Q: The target is a DUF1842 domain-containing protein from Caulobacter.

Target sequence: MADDVEVCGEAAVAVQLVVGRLGMPGAPILRLELQIDGAGVNGVAEINQAVIGGRHRFEVSGEVGQAEQGRQIALSGQFTPAGQPPADFTAVLSVDDDWSGTGRFDYLQTHVQNVPVKAEG

Starting binder: NHYDFEFASAEDEQIFSYAYNDIQYYLRLKASIGEEELREDRERIEIQLDWFERNMGPKYPAQYAFLRRLFSQ

Co-folded model of the target and the binder:
Amino acid sequence: MADDVEVCGEAAVAVQLVVGRLGMPGAPILRLELQIDGAGVNGVAEINQAVIGGRHRFEVSGEVGQAEQGRQIALSGQFTPAGQPPADFTAVLSVDDDWSGTGRFDYLQTHVQNVPVKAEG
Amino acid sequence: NHYDFEFASAEDEQIFSYAYNDIQYYLRLKASIGEEELREDRERIEIQLDWFERNMGPKYPAQYAFLRRLFSQ
């Protein structure tokens, strides 16, 4: 007997998010392609900085939980900068039902805090 | 942090830190692969510092001068 419980109306969600201050030269921009299924999240992250070696694309995973005004998404991943050992990535996003809100992410020595989150596309 | 500056807000400090971190990352790359390969990176940082001067410089002239000195290493 499978332990599946059929829940009408719930489906996995695919979303593309942009995290960061667009239009500010040099601000790190995080782009996320996420698939959310229940409390689980998997996807791909891409970080862009001003310098050429600052573009990083890598897999992420994490969890979705409750926040005061919607969802909190916690993500982690790992990437290998050129000529350096693997580095950790973490992010926490707080978004409403329209996928708008605020977030933070950390990679290498960069700590990006309290920046906008919005859906893309 | 390798600086001792005061900022009027956390947002202003965060904006300064973006430039500081980009320059530090550039300097590490320069040490690794040499300056000749990094012309585009220098151009992007120049754009970032020009933006910082225009938008933050009147409030933070010492911080702008520091970033320019750091970038010139």

All structures and binding effects discussed here are predicted rather than measured. What does the binder mutation I33Y do?

A: It is predicted to strengthen binding greatly. The starting binder has no reliable placement, whereas this candidate rests Y33, in helix 1, against target I52. The larger ring probably supplies a hydrophobic anchor. This becomes the incumbent.

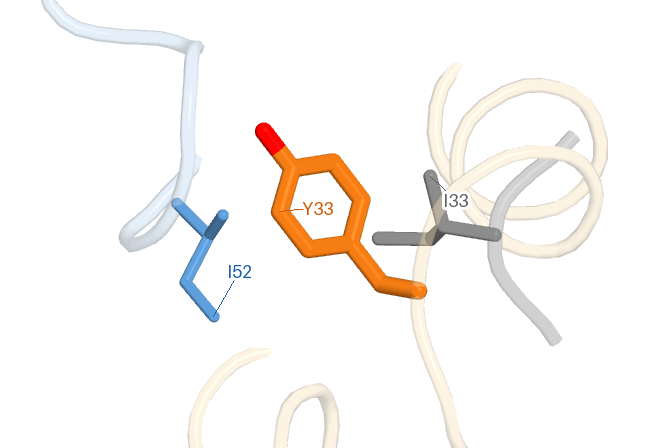
I33Y beside target I52, with the old side chain gray, the new one orange and target residues blue. The close-ups each come from a single predicted structure, whose polar contacts are dashed; the discussion ignores those that don't recur across predictions.

Q: What about R44E, in helix 2?

A: Predicted affinity falls sharply. Arginine hydrogen-bonds to the target's N48 backbone and lies against V51; the shorter glutamate meets target A50 instead. Binder N21 also loses its hydrogen bonds, suggesting a wider disturbance.

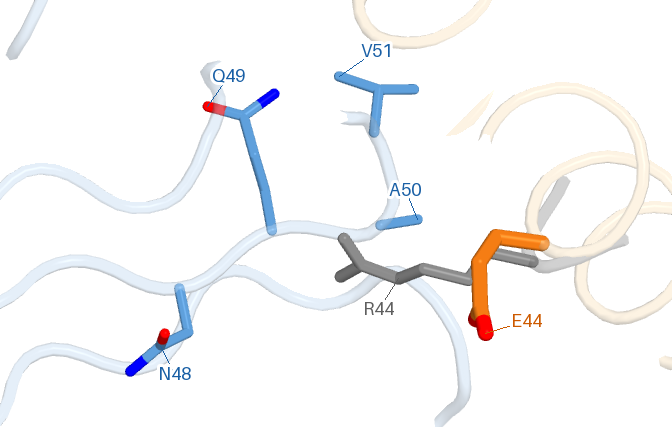
R44E with target N48, Q49, A50 and V51.

Q: And E11D, Y25E and R44S together?

A: This candidate is far less likely to bind, by the model. D11 keeps the salt bridge to target R21, but E25 trades tyrosine's broad packing and bond to the target's G53 backbone for contact with V51. S44 only grazes target A50. Either loss could matter.

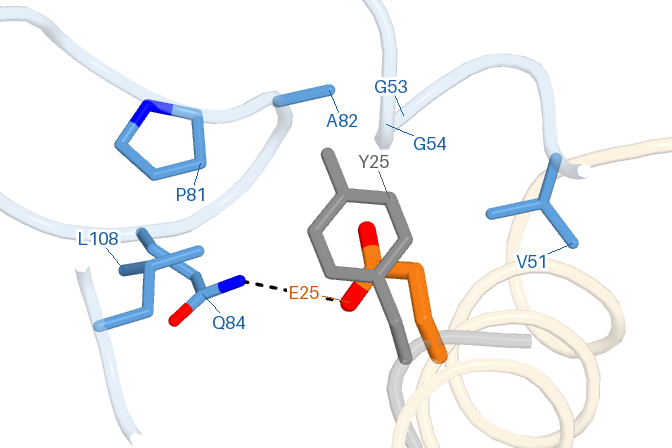
Y25E with target V51, G53, G54 and L108.

Q: How do R28Q, E40D and Q48K fare?

A: They are predicted to weaken binding severely, leaving no dependable pose. In the incumbent, E40 meets target V51, Q48 meets target P25 and G26, and R28 hardly reaches the target. The individual effects cannot be separated.

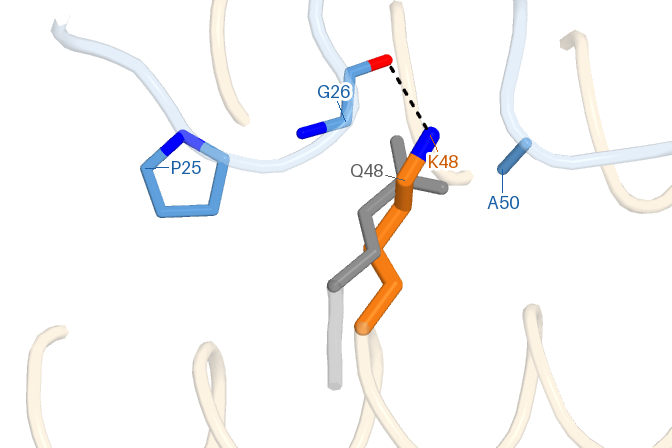
Q48K near target P25, G26 and A50.

Q: What happens with Y25W, D41E and Q48L?

A: Modelled affinity drops steeply. W25 bonds to the target backbone at I52 instead of G53, E41 keeps the backbone bond to target V51 but not I52, and L48 loses target G26. Larger side chains may fit this loop poorly.

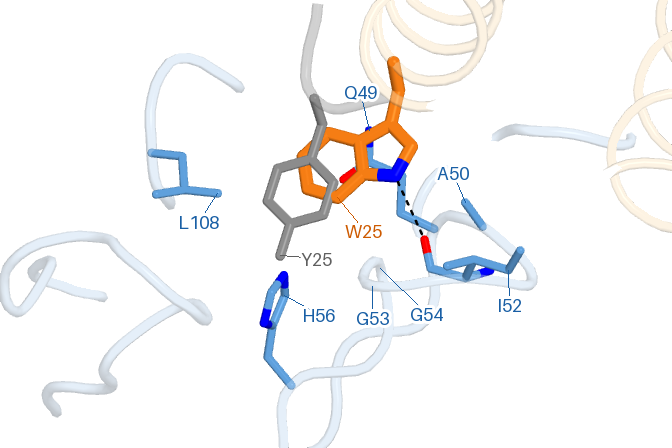
Y25W with target I52, G53 and G54.

Q: And Y18I, R28F and Y33N?

A: Binding becomes much less likely, by the model, and the placement is uncertain. Removing the rings that cover target A27 and P28 (binder Y18) and target I52 (binder Y33) is a plausible cause, though R28F may contribute.

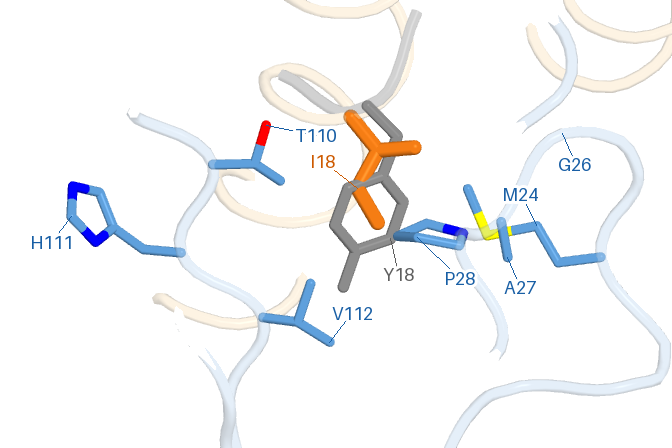
Y18I near target A27, P28 and V112.

Q: What does W51K do alone?

A: Predicted binding weakens greatly. The tryptophan in helix 2 lies against target M24 and P25, and with lysine no convincing complex emerges. A flexible, charged side chain presumably cannot replace that broad nonpolar face.

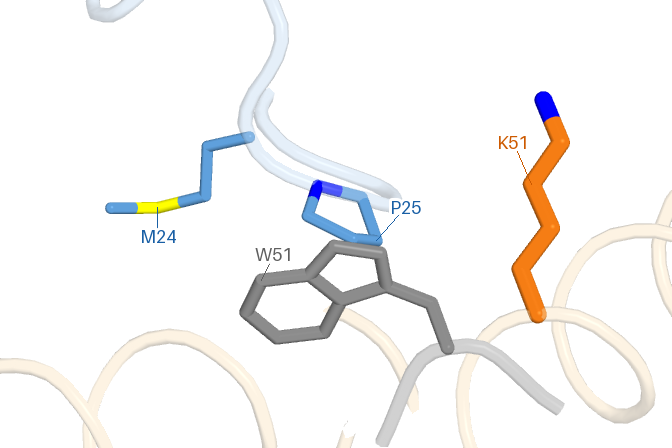
W51K beside target M24 and P25.

Q: And L29Q, in helix 1?

A: Computed affinity falls a long way, and the binder has no settled position. L29 only brushes target A50 and I52, so its contacts do not explain so large an effect.

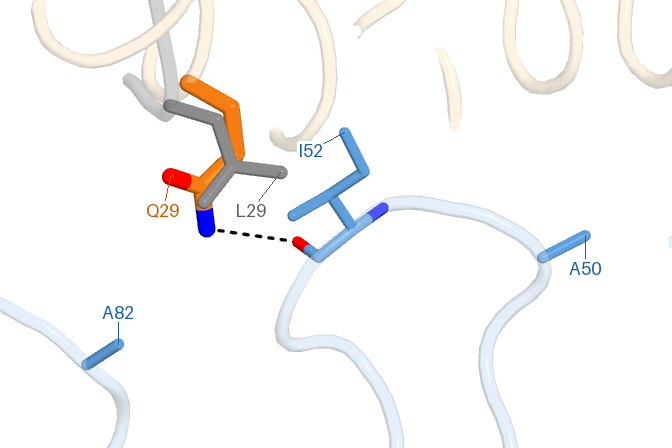
L29Q with target A50, I52 and A82.

Q: What about A10P, D22N and E37A?

A: Predicted affinity rises, and all three enter the incumbent. D22 scarcely reaches target G26, whereas N22 hydrogen-bonds to its backbone, perhaps because an amide can donate a hydrogen bond. Position 10 stays off the interface and 37 stays marginal. Binder Y18 and L38 gain packing on target M24 and I52, respectively.

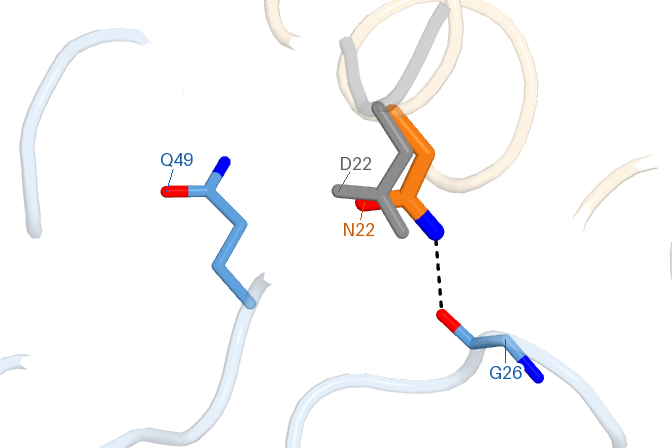
D22N beside target G26 and Q49.

Q: How do L38F, I47F and Q48H compare?

A: By the model, they make binding far less likely, with no trustworthy pose. The original helix 2 residues fit against target I52, P25 and G26, where rigid rings may be too bulky.

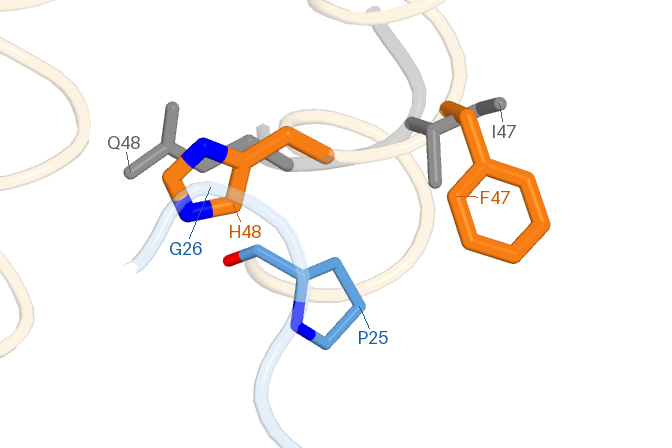
Q48H and I47F with target P25 and G26.

Q: What if A37E restores the glutamate?

A: That is predicted to weaken binding, so A37 stays. Either residue only skims target I52, but with glutamate, binder L38 loses its packing there while L29 gains some, and Y25 rearranges. Alanine's benefit therefore seems indirect.

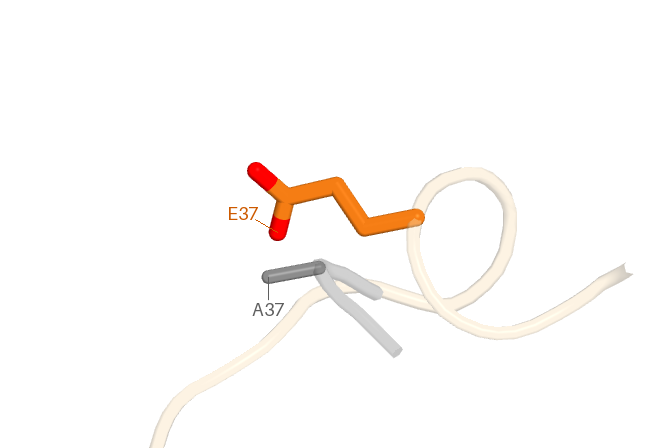
A37E, with no target residue close enough to be drawn.

Q: And N22S, E40F and R44L?

A: Predicted affinity drops sharply, and the binder shifts. S22 loses the backbone bond to target G26, F40 makes no lasting contact where glutamate met target V51, and L44 moves from target V51 to A50. Added hydrophobicity apparently does not compensate.

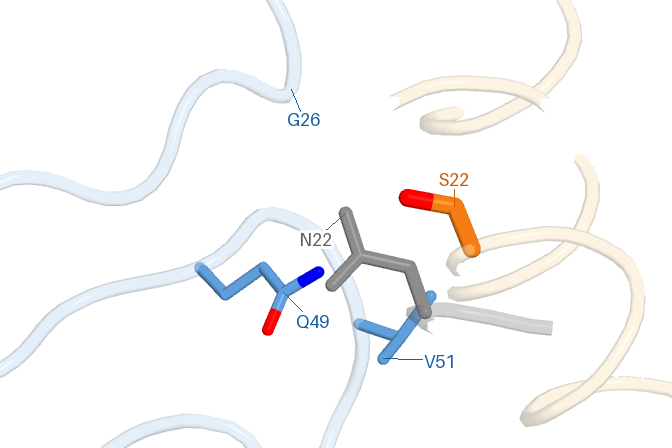
N22S with target G26, Q49 and V51.

Q: What comes of P10A, Y18W and R44E?

A: This candidate is more likely to bind, by the model, and becomes the incumbent. W18 retains packing on target M24, A27, P28 and V112 and adds a hydrogen bond to the H111 backbone, making its indole the likeliest contributor, though it is not isolated. A10 has no steady contact, and E44 just grazes target V51. R44E may cost less than before because arginine already lacks its bond to target N48 in this background.

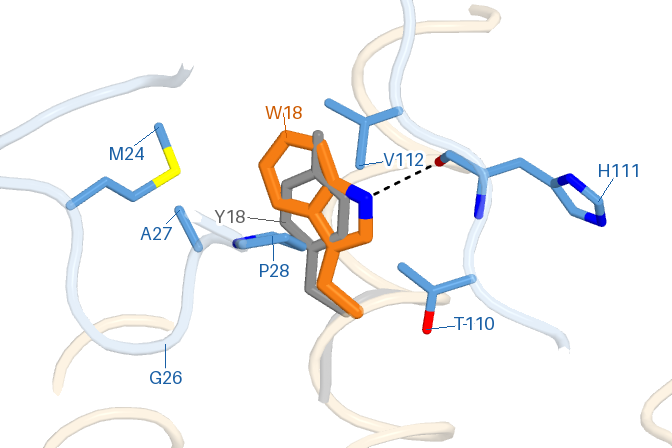
Y18W with target M24, A27, P28, H111 and V112.

Q: And E11D, W18Y and Y25L?

A: They are predicted to weaken binding considerably. D11 still pairs with target R21, but Y18 gives up target H111 and V112. L25 meets only target V51 and has no hydroxyl to bond with the G53 backbone. Both ring changes probably hurt.

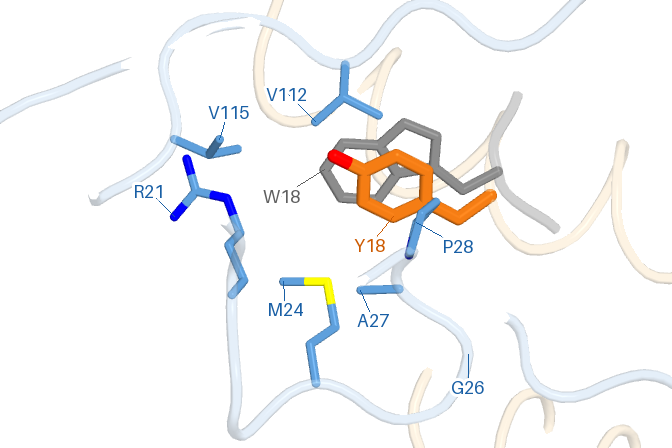
W18Y with target M24, A27, P28 and V112.

Q: What about I15G, E44A and I47K?

A: Modelled affinity falls heavily. G15 and K47 barely reach target M24 and P25, which the isoleucines cover, and glycine may also loosen helix 1. A44 meets target A50, while binder Y25 loses much of its hold on that loop.

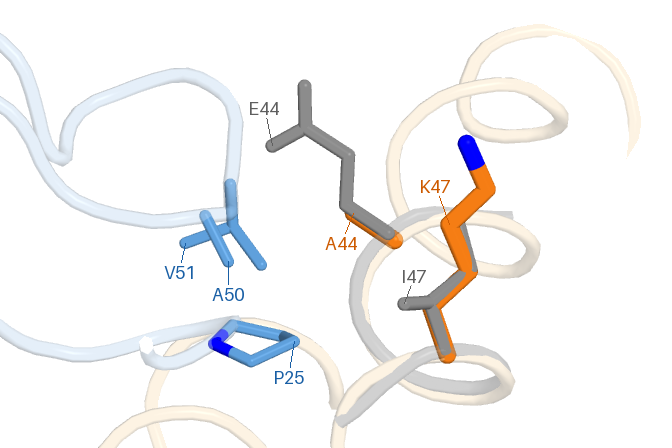
I47K and E44A with target P25, A50 and V51.

Q: How do E11D, Y33Q and D41L fare?

A: Predicted affinity falls. The salt bridge survives, but Q33 leaves target I52, and leucine cannot make aspartate's hydrogen bonds to the target's V51 and I52 backbone. Binder E44 picks up a bond to target V51, possibly softening the loss.

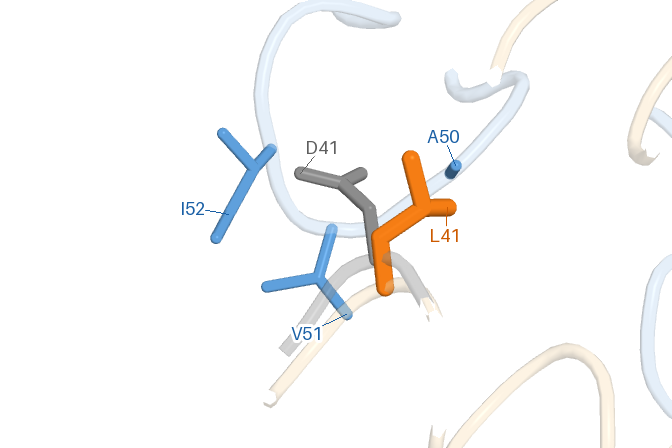
D41L beside target A50, V51 and I52.

Q: And I15L, N22S and L29S?

A: The model makes this candidate much less likely to bind. L15 still covers target M24, but S22 bonds to target Q49 instead of the G26 backbone. S29 remains peripheral, although, as with L29Q, a polar residue here may be poorly tolerated.

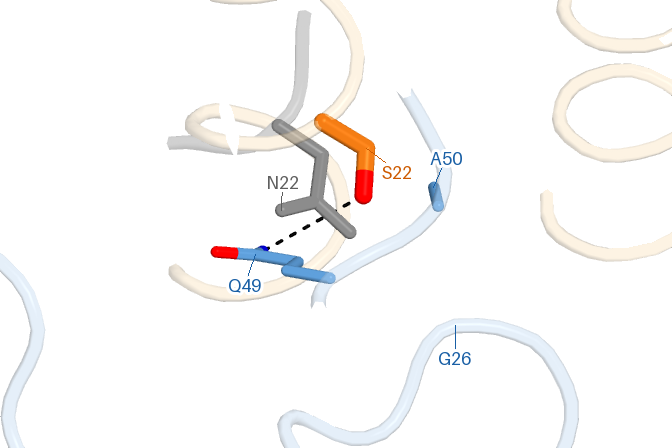
N22S with target G26, Q49 and A50.

Q: What does Q14K do?

A: It is predicted to weaken binding greatly, leaving the placement unresolved. Q14, in helix 1, hydrogen-bonds to the target's Q113 backbone. Its amide can both donate and accept, a versatility that lysine lacks and this strand may require.

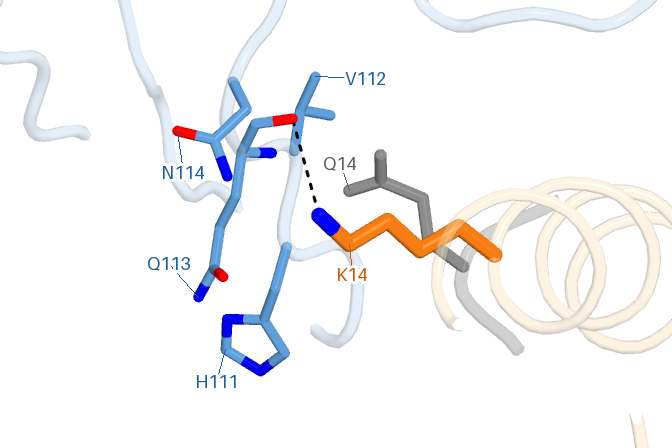
Q14K near target H111, V112, Q113 and N114.

Q: Which candidate ranks highest overall?

A: The incumbent carrying Y18W, D22N, I33Y, E37A and R44E, which is far more likely to bind than the start, by the model.

Its sequence: NHYDFEFASAEDEQIFSWAYNNIQYYLRLKASYGEEALREDREEIEIQLDWFERNMGPKYPAQYAFLRRLFSQ

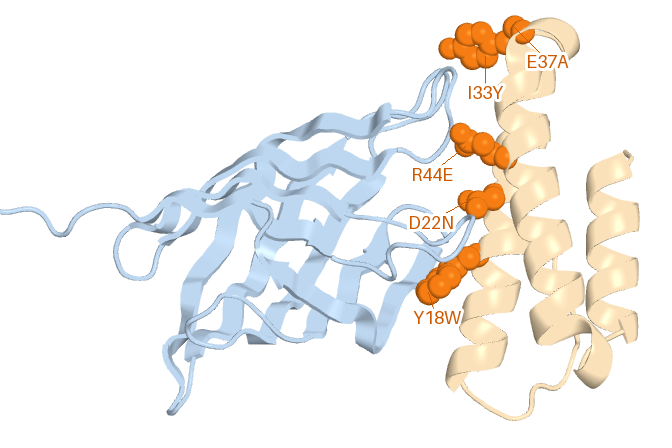
The whole final complex, with the target pale blue, the binder pale orange and side chains that differ from the start as orange spheres.

Q: What does this target want from a binder?

A: The predictions favor nonpolar cover for two target loops, together with hydrogen bonds to exposed backbone. Against the target's M24 to P28 loop, they favor tryptophans at binder positions 18 and 51, aliphatic residues at 15 and 47, glutamine at 48, and asparagine at 22 to bond with target G26.

Along the target's Q49 to G54 loop, they favor binder tyrosines at 25 and 33, packing from L38 and E40, and a short aspartate at 41 for the backbone bonds. Leucine at 29 and alanine at 37 help despite little direct contact. Elsewhere, the binder amides Q14 and N21 bond to the target backbone at Q113 and Q109, and an acid at binder position 11 pairs with target R21.

The predictions argue most directly against lysine at binder positions 14 or 51, glutamine at 29 and glutamate at 37. Replacing Y25 or D41 also looks unfavorable, though that evidence comes from combined mutations, and tolerance for glutamate at 44 appears to depend on the rest of the binder.